Minibinder variants against a DUF551 domain-containing protein

A tryptophan on a beta strand is the landmark of this site on the DUF551 domain-containing protein from Enterobacterales. Near it lie a tyrosine and a run of valines, bordered by loops with several acidic residues.

Target sequence: MTKTLNLELQPSSVKPGTEEYPRQYIIVNRFDYYNVVVGAFDSDGKFLYFQGWDNGDYTTFRPGDYAYWAVLPAKKPE

The starting minibinder has 89 residues: SFEEEIEREGEKFLKLAIEEAKKEGVKLPSDKKLKGGLVMVVRHILAYKKIHGGPYSEEGLRELLEYSFGDNPRAEKIMFRLFKDFIKQ

Computed backbone of the complex, before any changes:
Amino acid sequence: MTKTLNLELQPSSVKPGTEEYPRQYIIVNRFDYYNVVVGAFDSDGKFLYFQGWDNGDYTTFRPGDYAYWAVLPAKKPE
Amino acid sequence: SFEEEIEREGEKFLKLAIEEAKKEGVKLPSDKKLKGGLVMVVRHILAYKKIHGGPYSEEGLRELLEYSFGDNPRAEKIMFRLFKDFIKQ
């Protein structure tokens, strides 16, 4: 049986808030490549950037590095 | 400062991780890559505490470390052991 995951993609001009922190995200670049990432925030809750592994390298992704993002569903609801 | 605390704790955990990996014969990424990952973990935990005012959960720590070290389960186990007390207030 096929399962479907529907994600509401947000443009990179929109920043994630802290309501879903800590969560994982998907970012999609202009070539439709994607990365699973985490969000980095400062002590005041201001979004800084996404971070994640890309081809075995630890990489920071700023708004110019991706076109869209979405919050991924929790891996385990409980 | 917050940023200075993150760097200081990241350096501390880098030293601990190298020592524990040596004891267990576990290969780790280069010191620069490893420090980058450890600083990310420290920021994530400290920012959470500041934003939400409470301890970071063990479940959250496992998810964060699986993301950060998931391709190396032995390293992931070491990191969980090192950060387990750090997530508490």

All structures and outcomes here reflect a prediction model's reading of the interface, and none is a laboratory measurement.

The binder's second helix reaches from target Tyr58, beside the landmark Trp53, across Val38 to the loop holding Tyr21 and Pro22. Its third helix covers target Val36 to Val38. Each design is made from the best one so far, called the baseline, and compared with it. Mutations always refer to the binder.

M40H replaces a helix 2 methionine that rests on target Val38, Gln51 and Tyr58. The design scores below the baseline. It has no reliably predicted pose, but a rigid, polar ring is probably a poor substitute for a flexible hydrophobic chain here.

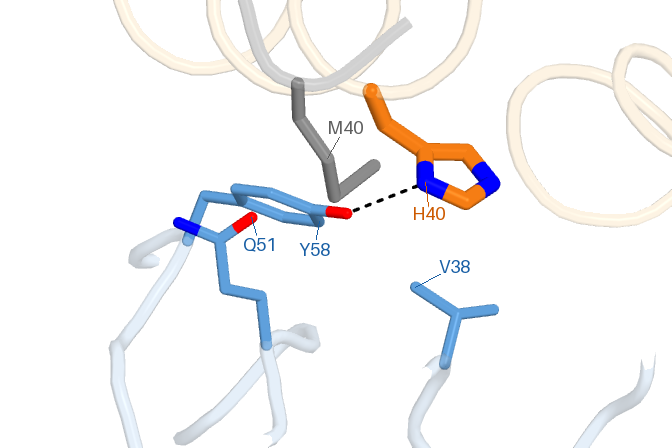
M40H beside target Val38, Gln51 and Tyr58, with the old side chain in gray, the new one in orange and target residues in blue. Throughout, dashed lines are the polar contacts of just the one model drawn; the discussion ignores those that don't recur across predictions.

G37W puts a large ring on helix 2 where glycine only grazes target Tyr58. The modelled interface is essentially no better or worse, and the baseline stays. The tryptophan reaches target Trp53 and Tyr58, but binder Tyr67 loses touch with target Val37 and Gly52, so gain and loss may cancel.

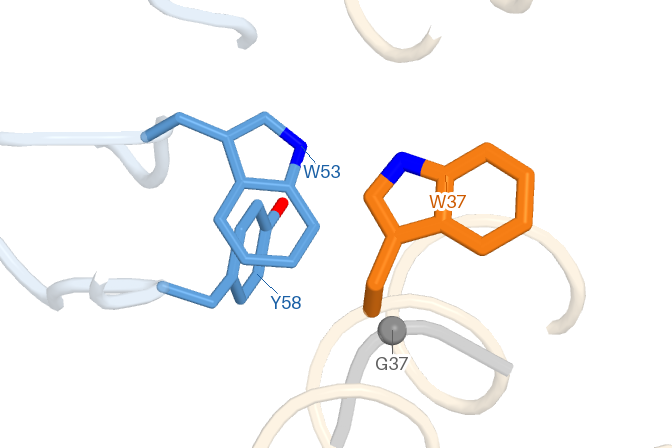
G37W with target Trp53 and Tyr58.

G37M/G60N/Y67F changes the same glycine and two helix 3 residues. Binder Gly60 has no steady partner, while Tyr67 covers the target's valine run and Gly52 and hydrogen bonds to the backbone of Val36 and Trp53. This design is expected to be a much stronger binder and becomes the baseline.

Binder Met37 now lies against target Trp53 and Tyr58, and Asn60 meets target Pro22. Phe67 keeps the valine contacts and adds target Gln24 and Tyr58. Filling empty space and removing a hydroxyl from a largely nonpolar patch may both help, though the credit cannot be divided among the mutations.

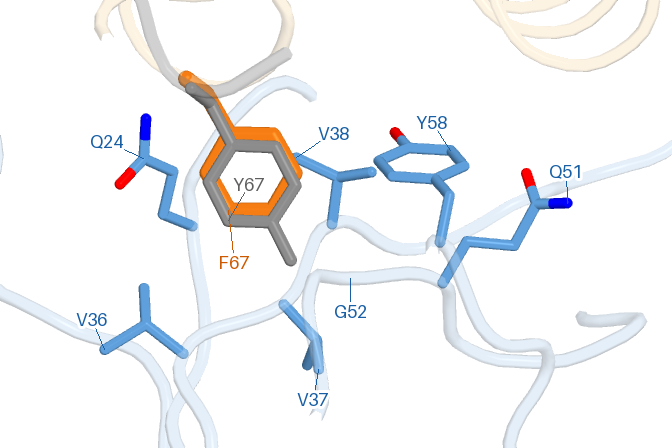
Y67F among target Gln24, Val36, Val37, Val38, Gly52 and Tyr58.

M40R/E63R places arginines where binder Met40 touches target Gln51 and Tyr58 and where Glu63, on helix 3, touches target Lys75. The modelled interface deteriorates sharply, leaving no trustworthy pose. Burying a charge over the strands could be responsible, as could repulsion from the target's lysine.

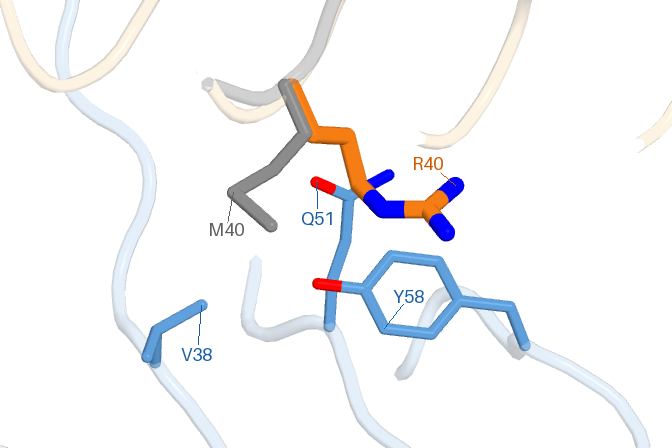
M40R laid onto the earlier design's pose, near target Val38, Gln51 and Tyr58.

F2T/F67L removes two binder rings: Phe2, which leans from helix 1 onto target Asp42 and Ser43, and Phe67 over the valines. The result scores far below the baseline and cannot be placed with confidence. The smaller side chains presumably cover too little surface at one or both spots.

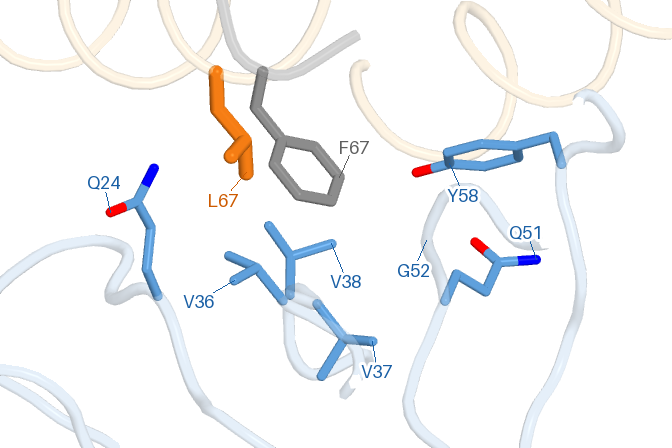
F67L with target Gln24, Val36 to Val38, Gly52 and Tyr58.

A47I/Y48L/Y56F alters the residues facing the target's proline loop. On helix 2, Ala47 touches target Tyr21 and Tyr48 touches both Tyr21 and Pro22, while Tyr56 reaches that proline from a binder loop. A much weaker binder is expected. No dependable pose emerges, so crowding by isoleucine and the loss of a tyrosine ring or hydroxyl remain only possible causes.

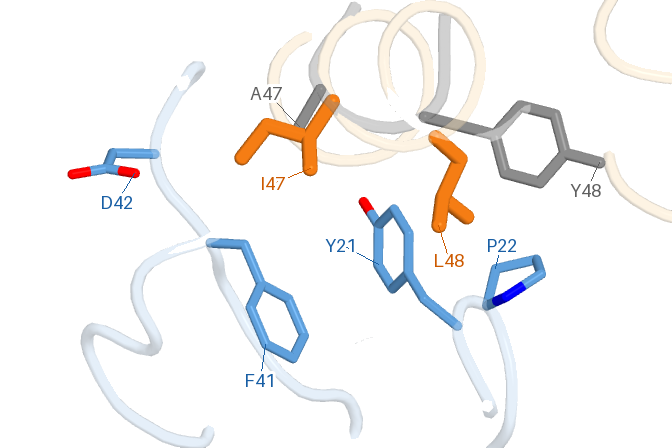
A47I/Y48L superimposed on the earlier design's pose, with target Tyr21, Pro22, Phe41 and Asp42.

N60F exchanges the binder asparagine next to target Pro22 for an aromatic ring. It scores about level with the baseline and is not kept. Phenylalanine touches the same proline and finds no further partner, suggesting that extra hydrophobic bulk has little to gain here.

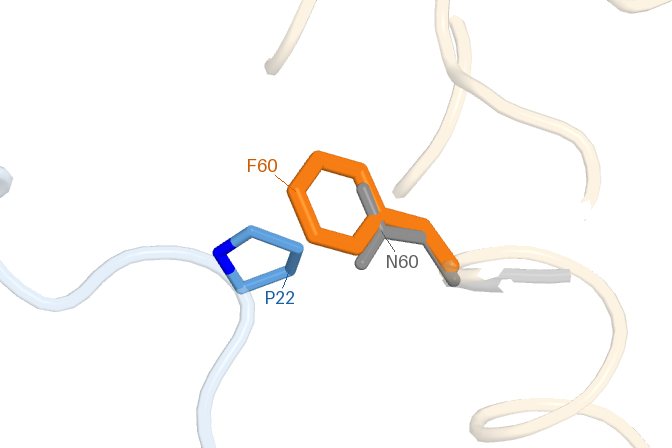
N60F next to target Pro22.

K33H/H44V/F67M changes the ring over the valines and two helix 2 residues. Binder Lys33 forms a salt bridge with target Asp57, and His44 contacts target Tyr21 and Val38 and hydrogen bonds to the Gly39 backbone. Predicted binding is about the same, so the baseline stands.

Binder His33 hydrogen bonds to target Asp57 and lies against Trp53 and Tyr58. Val44 loses the bond to target Gly39 and Met67 covers less than phenylalanine, but binder Met40 and Leu64 both gain contact with target Val38. These shifts may offset one another.

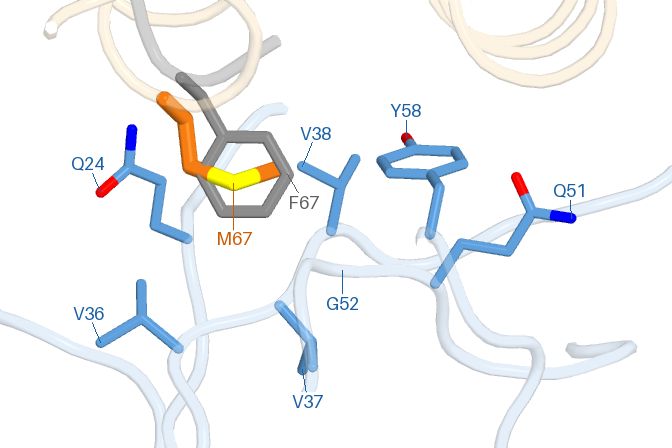
F67M over target Gln24, Val36 to Val38, Gly52 and Tyr58.

G36K adds a long, basic side chain to helix 2, where glycine makes no lasting target contact. The modelled interface improves greatly, and the mutation is carried forward. The lysine runs along target Gln51 and Tyr58 and hydrogen bonds to the Tyr58 backbone. Binder Met40 also regains target Val38, and Ser68 its backbone bond to target Trp53. Lysine seems to fit because it offers a hydrocarbon stem for packing and a hydrogen bond donor at its tip.

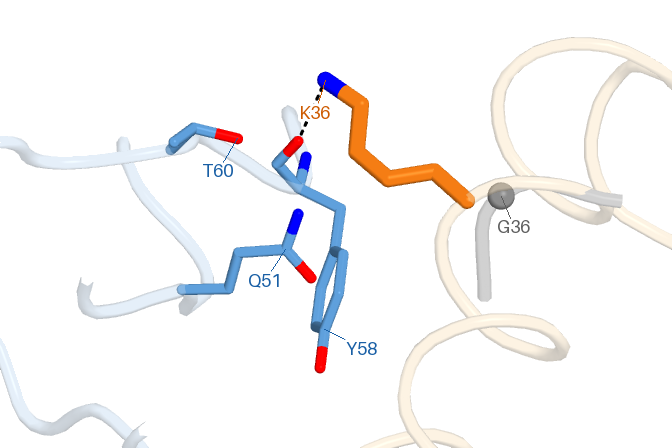
G36K alongside target Gln51, Tyr58 and Thr60.

N60D turns the binder amide beside target Pro22 into an acid of similar shape. This design is expected to be a weaker binder. Aspartate still touches the proline, while binder Lys36 trades target Gln51 for Thr60. The contacts give no clear explanation, although repulsion from nearby target Glu78 is possible.

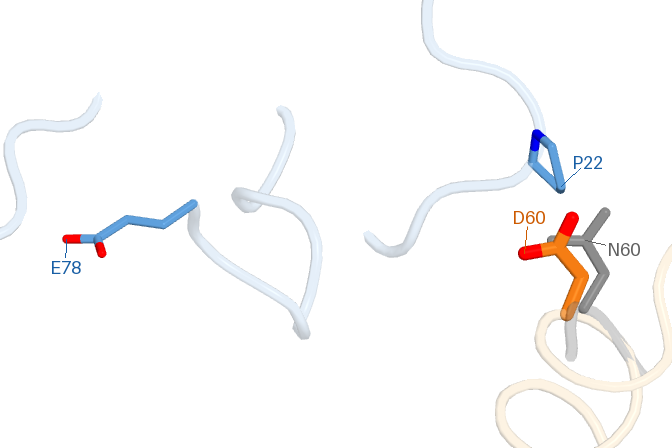
N60D with target Pro22 and Glu78.

R43L/Y48W/Y56V replaces both binder tyrosines at target Pro22, along with Arg43 on helix 2, which rests on target Ala40 and hydrogen bonds to the Phe41 backbone. The design scores far below the baseline, and its placement is uncertain. Leucine cannot supply arginine's side-chain hydrogen bond, and the other two mutations may spoil the fit around the proline.

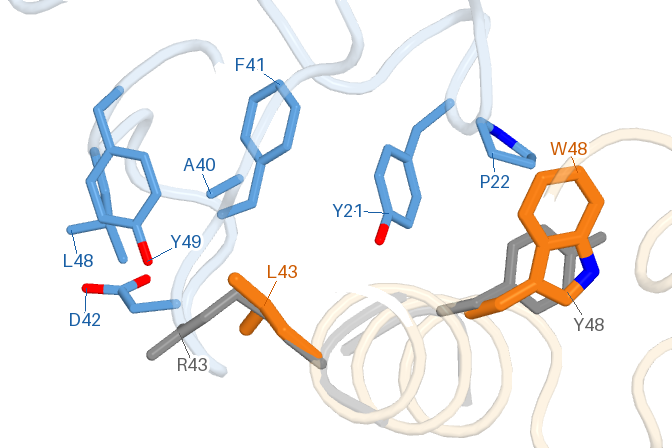
R43L/Y48W laid onto the earlier design's pose, near target Tyr21, Pro22, Ala40 and Phe41.

K36R/K50E changes two helix 2 lysines, the first lying on target Gln51 and Tyr58 and the second on target Ser43. The modelled interface deteriorates severely, with no credible pose. Arginine's broader head may not fit where lysine does, or glutamate may be repelled by target Asp42 and Asp44.

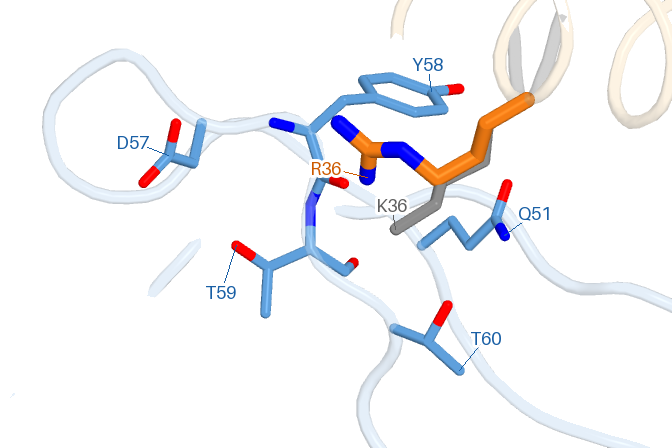
K36R overlaid on the earlier design's pose, with target Gln51, Asp57, Tyr58 and Thr60.

H44Q/G54K replaces the binder histidine against target Tyr21 and Val38 and a loop glycine with no regular contact. The pair scores above the baseline and takes its place. Binder Gln44 hydrogen bonds to the backbone of target Gly39, and Lys54 forms a salt bridge with target Glu20. Either polar pairing could account for the gain.

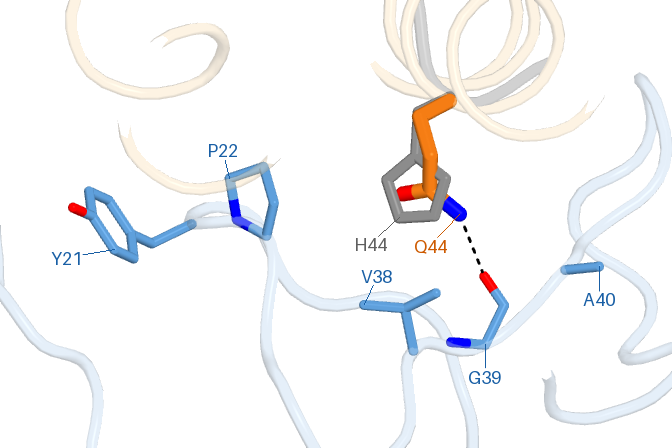
H44Q among target Tyr21, Pro22, Val38, Gly39 and Ala40.

M40F/H52P alters binder Met40, now on target Val38, Ala40 and Gln51, and His52, which hydrogen bonds from late in helix 2 to the backbone of target Glu19. The design is expected to be a far weaker binder. Phenylalanine keeps methionine's partners and adds target Tyr49, but binder Lys36 loses its packing on target Gln51 and Tyr58, and the proline holds no contact. The ring may displace the lysine, while proline may distort the helix.

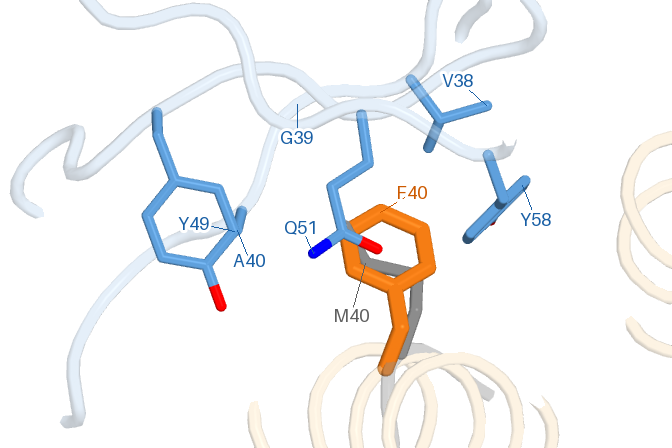
M40F with target Val38, Ala40, Tyr49, Gln51 and Tyr58.

N60H substitutes histidine for the binder asparagine at target Pro22. The modelled interface holds steady, and asparagine is retained. Histidine touches the same proline, consistent with a position that accepts varied neutral side chains.

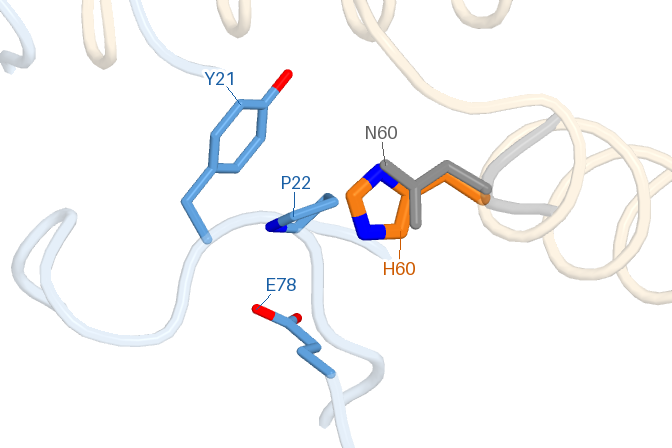
N60H near target Tyr21, Pro22 and Glu78.

E3R/I51F changes a helix 1 glutamate that just brushes target Asp42 and Leu48, and a helix 2 isoleucine against target Thr18 and Gly45. It scores below the baseline. The arginine finds no stable partner and the phenylalanine keeps isoleucine's, so the contacts leave the decline unexplained.

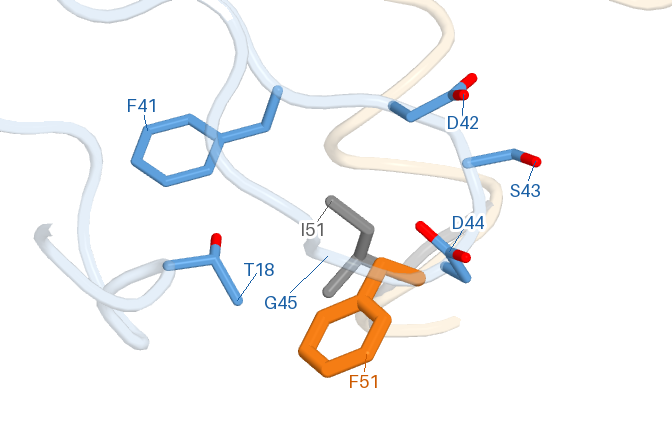
I51F beside target Thr18 and the stretch from Phe41 to Gly45.

F2N/M37W/F67W changes three hydrophobic binder residues: Phe2 at target Asp42 and Ser43, Met37 at target Trp53 and Tyr58, and Phe67 on the valines. The modelled interface deteriorates greatly. Binder Asn2 loses contact, Trp37 keeps methionine's partners, and Trp67 shifts toward target Pro22, Arg23 and Gln24, retaining only Val38 of the valines. Tryptophan may be too large for that patch, though losing Phe2 could also matter.

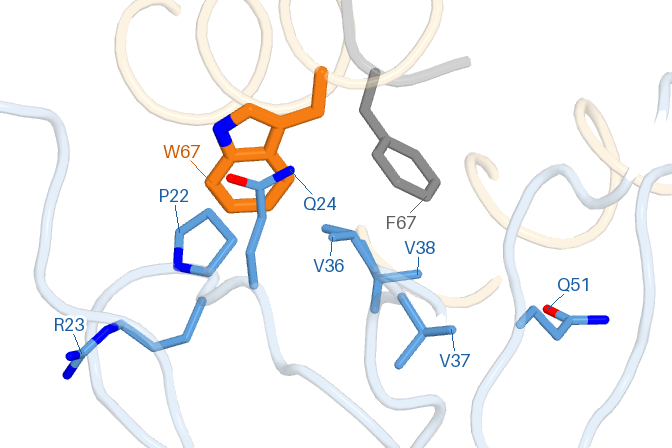
F67W with target Pro22, Arg23, Gln24 and Val36 to Val38.

A47Y/E63L/F67T replaces binder Ala47, now only skimming target Phe41 and Asp42; Glu63, which hydrogen bonds to target Tyr21 and touches Lys75; and Phe67 over the valines. This design scores far below the baseline. The tyrosine reaches target Phe41 and Gly45 as binder Ile51 loses its contacts, and the leucine hardly meets the target. Threonine hydrogen bonds to target Gln24 but packs only against Val38. Uncovered valines, a lost polar contact and crowding of binder Ile51 are all plausible causes.

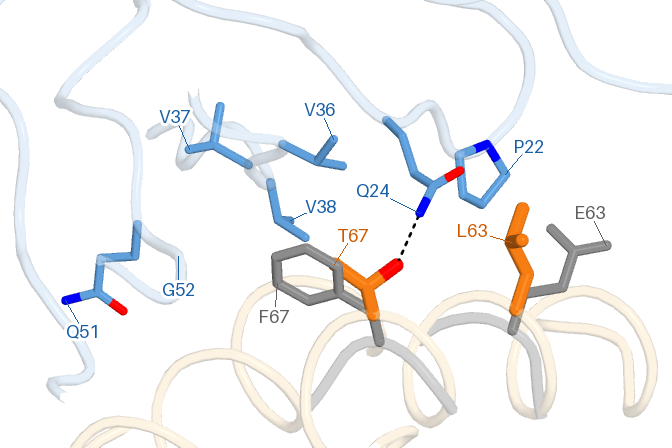
F67T/E63L near target Pro22, Gln24 and Val36 to Val38.

The best design overall carries G36K/G37M/H44Q/G54K/G60N/Y67F. It scores far above the start, and its interface is predicted with confidence.

Final sequence: SFEEEIEREGEKFLKLAIEEAKKEGVKLPSDKKLKKMLVMVVRQILAYKKIHGKPYSEENLRELLEFSFGDNPRAEKIMFRLFKDFIKQ

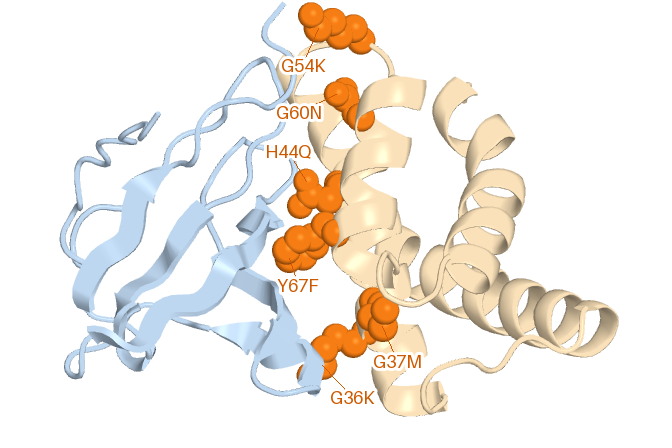
The whole final complex, with the target in pale blue, the binder in pale orange and side chains that differ from the start as orange spheres.

The predictions favor a binder that covers the target's strands with hydrophobic side chains of the right size: Phe67 over target Val36 to Val38, Met40 on target Val38, Ala40 and Gln51, and Met37 against target Trp53 and Tyr58. Binder Lys36, along target Gln51 and Tyr58, is the one gain traceable to a single mutation. Histidine at binder position 40 is disfavored by itself, and arginine and phenylalanine fare badly there in combinations. At position 67, methionine is tolerated in one combination, whereas leucine, tryptophan and threonine appear only in much poorer designs that carry other mutations too.

Around that core, the favored design hydrogen bonds to the target backbone through Arg43 and Gln44, pairs Lys54 with target Glu20, sets Tyr48 and Tyr56 against target Pro22, and keeps Phe2 on target Asp42 and Ser43. Support for these comes from grouped mutations, so their individual worth is less certain. Binder position 60 accepts asparagine, histidine or phenylalanine. The predictions argue against aspartate there and, more tentatively, against an acid at position 50, a base at position 63 or a proline in helix 2.